# Substitutions in a minibinder against a helix-turn-helix transcriptional regulator

The target was a helix-turn-helix transcriptional regulator from Streptosporangiales.

Target sequence: MRLLPHPATEDIELTEVLRALADPIRLKIVARLATVGEMTCGEATDHLGVHKSTASHHHRALREAGVVYTKQEGRLKYISLRRYDLDARFPGLLDSVITASGDHPADATSGPRPPDATSGDHQAVAASGERGRD

Starting minibinder sequence: MLRELSEREKRVLRRLRRRIRRELGPEFAHFAHSALYAIRQYKEGKITEEEFAERMKFFRRFFGEKFERIVEEVFEELQ

The predicted pose of the binder on its target:
């Protein structure tokens, strides 16, 4: 077993966590991990319709921010939430994010003033190609 | 933000890091604080014995038996 590089718990920064969570795909990954627990990286994204290279970027972003643990066993990478570390660093943050993301995107209109601008959020950050290896 | 560590807790953290680094490697030593916080929360009564046991099971499942054993041994030394 090999553990991938992670920030130490005391080095986790709030802004880095928030930046990592500011993506619809990564929010869905986190929500699934909160329900299921440990799974392979493939299982964490297989229902999201993303390419393998895109999935790898999402997993790395979560890992480098300190949101998830990633370990490699053989050919497979396993991922789980750093729930206890995040709860220790930022009490209540992870639970609030999971609650807001799990039930809210389609039901955001339950408020008395639904946004007229709508949820036209497009987290389409231009992908920087990782091509260069052959 | 994390509460400040007492001098005793700092010594425990250094001991956890040293043992984890030696037996598992430097990448695992980054999680010594996670182990310390599980111990602190239990000793402060913020989590139950059952919740602490579930954290030990998570440590074993994800980081392996050596990690869990080190955490348990350090916890018992603080009794």
């Amino acid at each position: 077993m090999r553990l991938l590089p992670h920030p130490a718990t005391e080095d986790i920064e709030l802004t880095e966590v928030l930046r990592a969570l500011a993506d619809p795909i990564r929010l869905k990954i986190v929500a699934r991990l909160a329900t299921v627990g440990e799974m392979t990286c493939g299982e964490a994204t297989d229902h999201l319709g993303v390419h393998k290279s895109t999935a790898s970027h999402h997993h790395r972003a979560l890992r480098e921010a300190g949101v998830v643990y990633t370990k490699q066993e053989g050919r497979l990478k396993y991922i789980s939430l750093r729930r206890y570390d995040l709860d220790a660093r930022f009490p209540g943050l992870l639970d609030s994010v999971i609650t807001a993301s799990g039930d809210h995107p389609a039901d955001a209109t339950s408020g008395p003033r639904p946004p007229d601008a709508t949820s036209g959020d497009h987290q389409a950050v231009a992908a920087s190609g990782e091509r260069g290896r052959d | 933000m994390l509460r400040e560590l007492s001098e005793r807790e700092k010594r425990v953290l250094r001991r956890l890091r040293r043992r984890i680094r030696r037996e598992l490697g430097p990448e695992f030593a980054h999680f010594a604080h996670s182990a310390l916080y599980a111990i602190r929360q239990y000793k402060e009564g913020k989590i139950t014995e059952e919740e602490f046991a579930e954290r030990m099971k998570f440590f074993r499942r994800f980081f392996g038996e050596k990690f869990e054993r080190i955490v348990e041994e350090v916890f018992e030394e603080l009794q």

All structures and binding effects described here were computed, and none was tested experimentally.

## Variant 1: Arg55→Trp and Phe63→Ile

With Arg55→Trp and Phe63→Ile in the binder's third helix, computed binding went down relative to the starting design, which remained the parent sequence. Arg55 had rested against target Tyr84, and Phe63 against target Leu3 and Tyr69. The variant could not be placed reliably on the target, so its new contacts were unknown and neither substitution could be blamed individually.

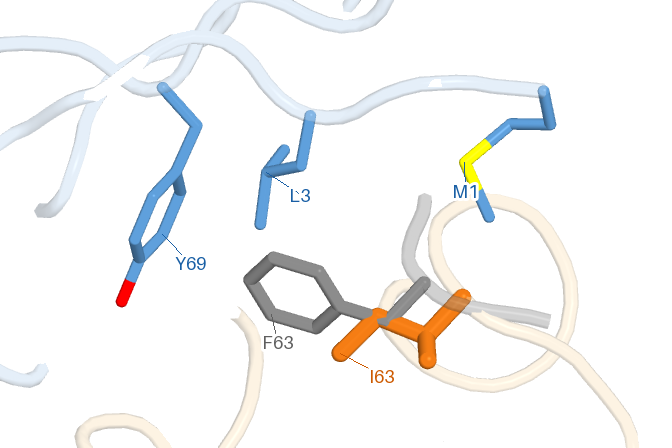
Phe63→Ile near target Met1, Leu3 and Tyr69, with the old side chain in gray, the new one in orange and target residues in blue. The close-ups each come from a single predicted structure, whose polar contacts are dashed; the discussion ignores those that don't recur across predictions.

## Variant 2: Leu2→Lys and Ser34→Lys

Leu2→Lys in the N-terminal loop and Ser34→Lys in helix 2 lowered computed binding. Leu2 had touched target Ala88 and Arg89, while Ser34 had hydrogen-bonded to target Thr9 and Asp85. No dependable binding mode emerged. Lysine may have been too long for the serine's site, or repelled by target Arg89 when placed at position 2.

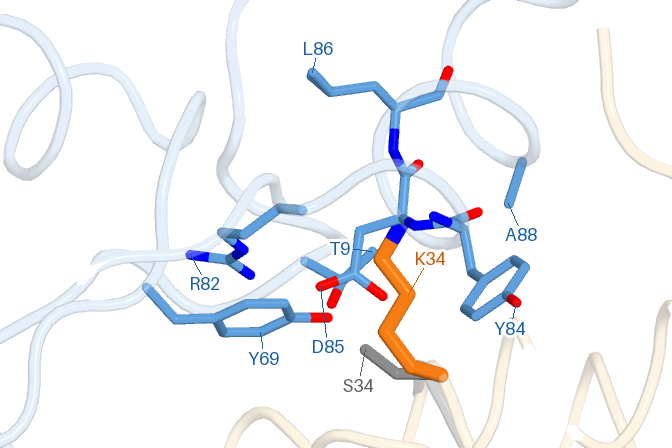
Ser34→Lys, overlaid on the parent's pose, near target Thr9, Tyr84 and Asp85.

## Variant 3: His30→Gln and Arg55→Tyr

Pairing His30→Gln in helix 2 with Arg55→Tyr in helix 3 sent computed binding down. The original residues had contacted target Ala8 and Tyr84, respectively. The new complex was too uncertain to show what either replacement did, leaving the loss unexplained.

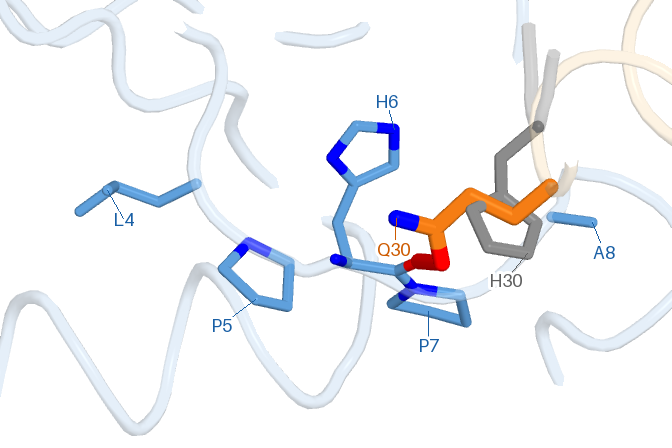
His30→Gln beside the target stretch from Leu4 to Ala8.

## Variant 4: Phe31→Leu and Phe62→Glu

After Phe31→Leu in helix 2 and Phe62→Glu in helix 3, computed binding fell. Phe31 had nestled among target Leu3, His6, Tyr69 and Arg82. Phe62 had covered target Glu38 and two strand segments, Tyr69 to Lys71 and Tyr78 to Ser80, with a backbone hydrogen bond to Lys71. The variant had no well-defined placement, plausibly because it gave up two broad rings and put a charge where one had been packed.

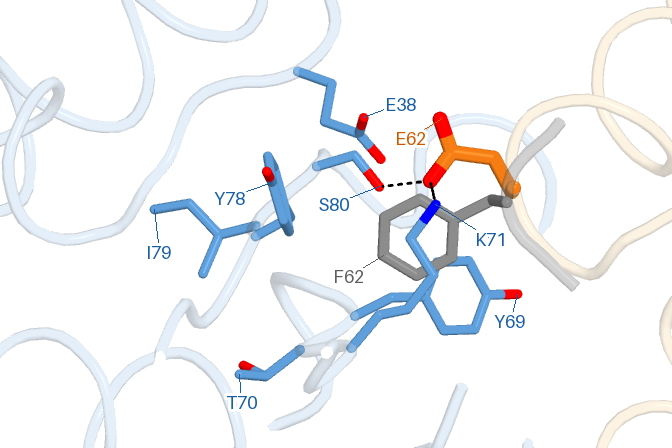
Phe62→Glu with target Glu38, Tyr69, Lys71 and Tyr78.

## Variant 5: Arg55→Tyr and Phe62→Gln

Arg55→Tyr and Phe62→Gln, both in helix 3, reduced computed binding. They replaced the residues lying against target Tyr84 and the target's strands, and the binder's position became uncertain. Glutamine is neutral, so lost aromatic surface could explain both this result and variant 4, although each included a second substitution.

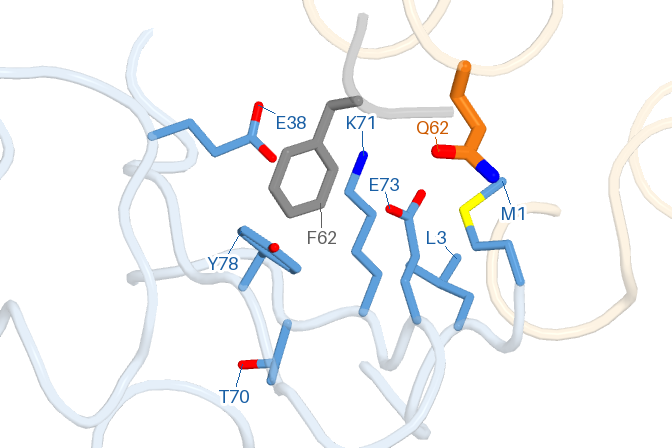
Phe62→Gln, superimposed on the parent's pose, with target Glu38, Thr70, Lys71 and Tyr78.

## Variant 6: His30→Asn

His30→Asn alone raised computed binding, and this variant became the parent sequence. Asparagine kept the histidine's contact with target Ala8 and added a hydrogen bond to the backbone of target His6. Loops often leave backbone groups available, and the short amide probably had a suitable reach from helix 2. The longer glutamine had been tried only alongside another substitution, so it offered no clean comparison.

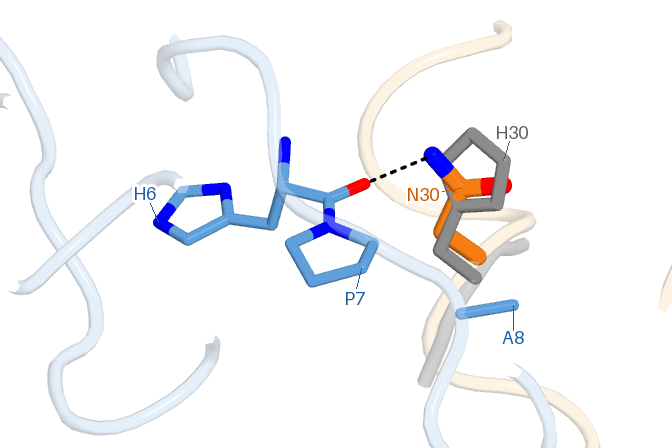
His30→Asn next to target His6, Pro7 and Ala8.

## Variant 7: Phe63→Met

With Phe63→Met in helix 3, computed binding dropped sharply. The ring had lain against target Leu3 and Tyr69, and no trustworthy complex was obtained without it. Methionine is also hydrophobic, which suggested that the site needed a flat, rigid ring as well as a nonpolar surface. The loss with isoleucine in variant 1 fitted that reading.

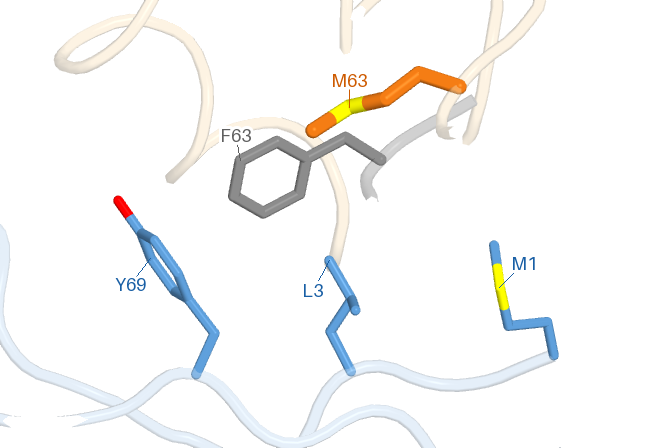
Phe63→Met with target Met1, Leu3 and Tyr69.

## Variant 8: Leu2→Asn and Arg61→Pro

Leu2→Asn in the N-terminal loop and Arg61→Pro in helix 3 drove computed binding far down. In this parent, Leu2 had touched target Glu10 and Arg89, and Arg61 had formed a salt bridge with target Glu38. The variant's orientation was unresolved. Proline cannot make that bridge and tends to distort helices, making it a likely contributor, but losing the leucine may also have mattered.

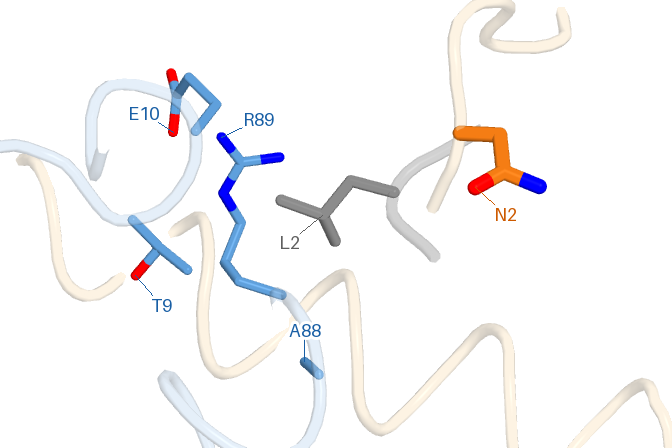
Leu2→Asn, laid onto the parent's pose, near target Thr9, Glu10, Ala88 and Arg89.

## Variant 9: Glu27→Ile and Asn30→Met

When Glu27→Ile and Asn30→Met were made in helix 2, computed binding went down. Ile27 kept the contact with target Leu3 and added target Leu4. Met30 still touched target Ala8 but lost the hydrogen bond to the target's His6 backbone. The extra nonpolar contact apparently did not compensate, though the two effects were not separated.

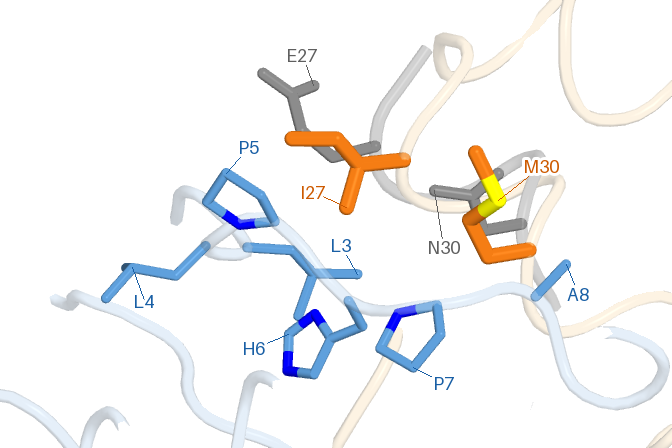
Asn30→Met and Glu27→Ile along target Leu3 to Ala8.

## Variant 10: Phe31→Ile and Arg61→Asp

Phe31→Ile in helix 2 and Arg61→Asp in helix 3 produced a large fall in computed binding. With no reliable model of the complex, only the old contacts offered clues. Isoleucine may have poorly filled the ring's space among target Leu3, His6, Tyr69 and Arg82, while aspartate would have turned attraction to target Glu38 into repulsion.

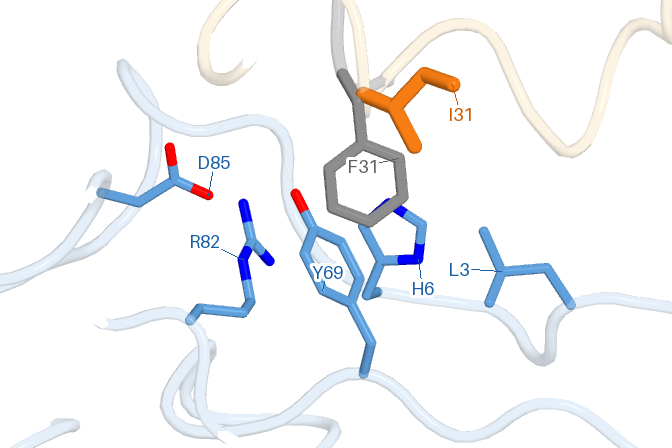
Phe31→Ile among target Leu3, His6, Tyr69, Arg82 and Asp85.

## Variant 11: Lys43→Arg and Lys57→Arg

With Lys43→Arg in helix 2 and Lys57→Arg in helix 3, computed binding went up, and both entered the parent sequence. Neither position touched the target consistently before or after, and both kept their positive charge. The contacts did not explain the gain.

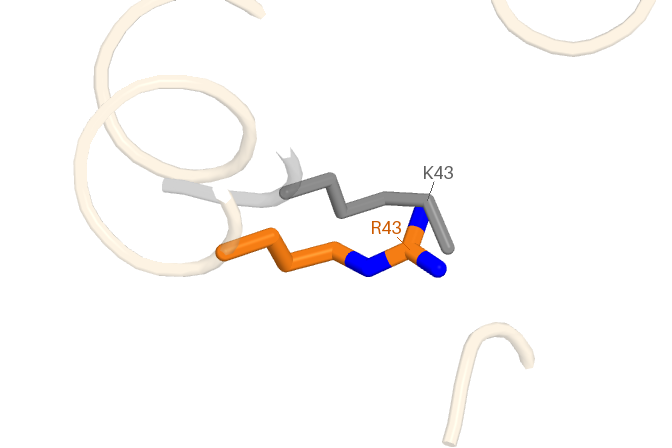
Lys43→Arg, with no target residue near enough to be drawn.

## Variant 12: Ser34→Gly

Ser34→Gly in helix 2 cut computed binding steeply. Serine had hydrogen-bonded to target Thr9 and Asp85, and the glycine variant found no convincing position on the target. Glycine lacks the hydroxyl and also loosens helices, and either could have caused the loss. Together with variant 2, this pointed to a need for a small polar side chain.

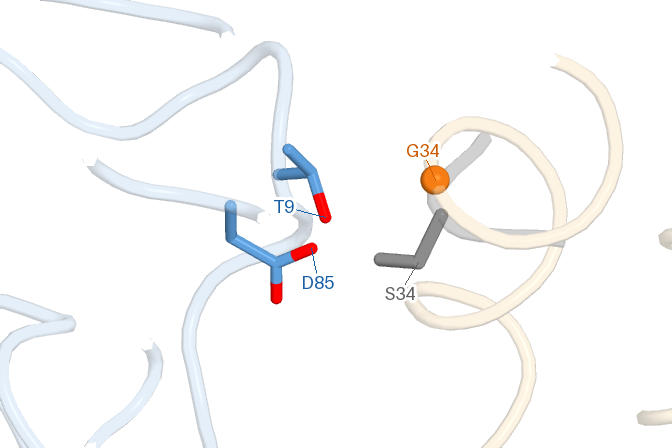
Ser34→Gly, overlaid on the parent's pose, with target Thr9 and Asp85.

## Variant 13: Asn30→Tyr

Asn30→Tyr in helix 2 brought computed binding down. In this parent, Asn30 had bonded to the target's His6 backbone, touched its Pro7 and Ala8, and shared a main-chain hydrogen bond with its Thr9. Tyrosine kept only the Ala8 contact, and binder Ser34 also lost its bond to target Thr9.

Binder Phe58 and Phe62 gained contacts with target Ser80 and Tyr78, respectively. The bulky ring may therefore have shifted the binder slightly, at the expense of its hydrogen bonds.

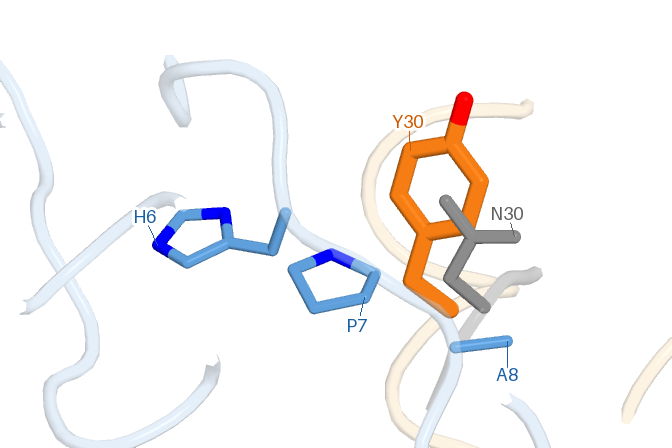
Asn30→Tyr beside target His6, Pro7 and Ala8.

## Variant 14: His33→Tyr and Phe62→Trp

After His33→Tyr in helix 2 and Phe62→Trp in helix 3, computed binding rose sharply, and both were carried forward. Tyr33 retained the contact with target Glu10 and added target Thr9. Trp62 kept contacts with target Glu38, Tyr69, Thr70, Lys71 and Ser80. It also reached target Tyr78 and Ile79, which phenylalanine had touched in the starting design but not in this parent.

Trp62 further hydrogen-bonded to target Glu38. An indole offers both a wide face and an NH donor, which probably suited a strand surface bordered by an acidic residue. Neither substitution was tried alone, so the gain belonged to the pair.

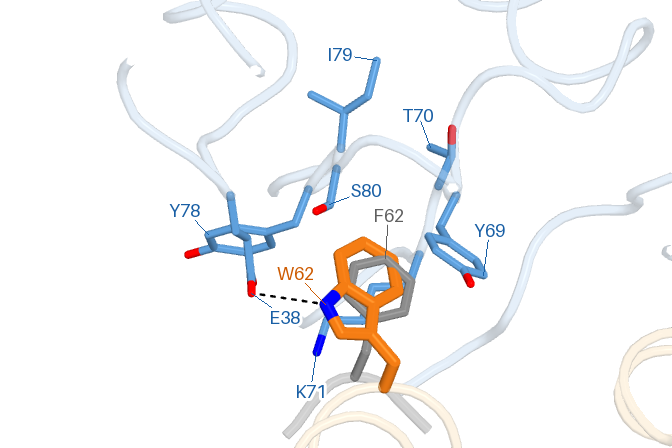
Phe62→Trp with target Glu38, Tyr69 to Lys71 and Tyr78 to Ser80.

## Variant 15: Phe31→Pro and Ala38→Ser

Phe31→Pro and Ala38→Ser, both in helix 2, lowered computed binding. Proline touched only target Tyr69, giving up the ring's contacts with target Leu3, His6 and Arg82. Binder position 38 had no persistent contact in either form.

Binder Asn30 and Ser34 both lost their hydrogen bonds to target Thr9, suggesting that proline had disturbed the helix. New packing of binder Asn30 against target His6, and of binder Phe58 against target Tyr84, apparently fell short of offsetting this.

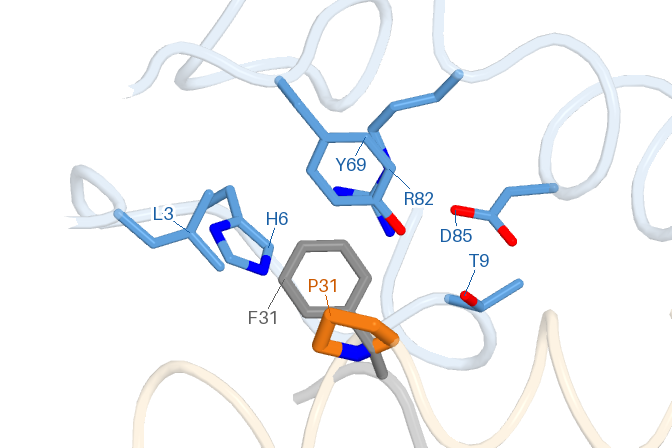
Phe31→Pro among target Leu3, His6, Thr9, Tyr69 and Arg82.

## Variant 16: Asn30→Ser and Ser34→His

With Asn30→Ser and Ser34→His in helix 2, computed binding went down by a wide margin. Ser30 preserved both hydrogen bonds to the target backbone but no longer touched target Pro7. His34 still bonded to target Asp85 and pressed against it and neighboring Tyr84, yet lost the bond to target Thr9. Elsewhere, binder Leu2 gained a contact with target Ala88. Crowding at position 34 was a plausible cause, though it was not isolated.

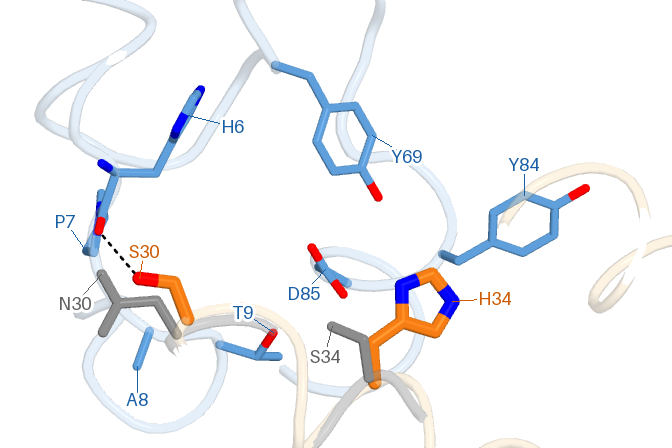
Asn30→Ser and Ser34→His with target His6 to Thr9, Tyr84 and Asp85.

## The final design and what the predictions favored

Variant 14 was the best design, with computed binding far above that of the start. It carried His30→Asn, His33→Tyr, Lys43→Arg, Lys57→Arg and Phe62→Trp, and its interface was predicted with confidence.

Final minibinder sequence: MLRELSEREKRVLRRLRRRIRRELGPEFANFAYSALYAIRQYREGKITEEEFAERMRFFRRWFGEKFERIVEEVFEELQ

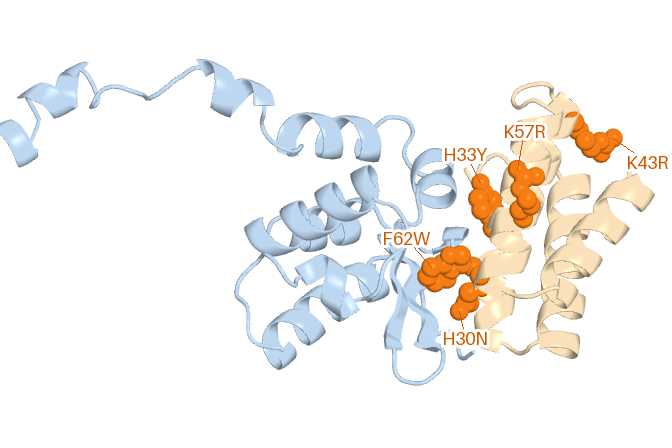
The final complex, with the target in pale blue, the binder in pale orange and side chains that differ from the start as orange spheres.

The predictions favored an aromatic core on binder helices 2 and 3. Phe31 and Phe63 lay against target Leu3 and Tyr69, supported by binder Phe28 and Phe58. Tryptophan at 62, covering the target's strands and bonding to its Glu38, was favored together with tyrosine at 33.

Beside that core, the models preferred short hydrogen-bonding side chains: asparagine at 30 for the target's His6 backbone, and serine at 34 to link target Thr9 and Asp85. Binder Arg17 and Arg61 supplied positive partners for target Glu10 and Glu38, though neither was varied alone. The arginines at 43 and 57 helped as a pair, without a clear structural reason.

The clearest things to avoid were methionine at 63, glycine at 34 and tyrosine at 30, each of which lowered computed binding by itself. Paired substitutions also argued against nonaromatic residues at 31 or 62, large ones at 34, and proline or aspartate at 61. Added packing never raised computed binding in a variant that also lost hydrogen bonds to target His6 or Thr9.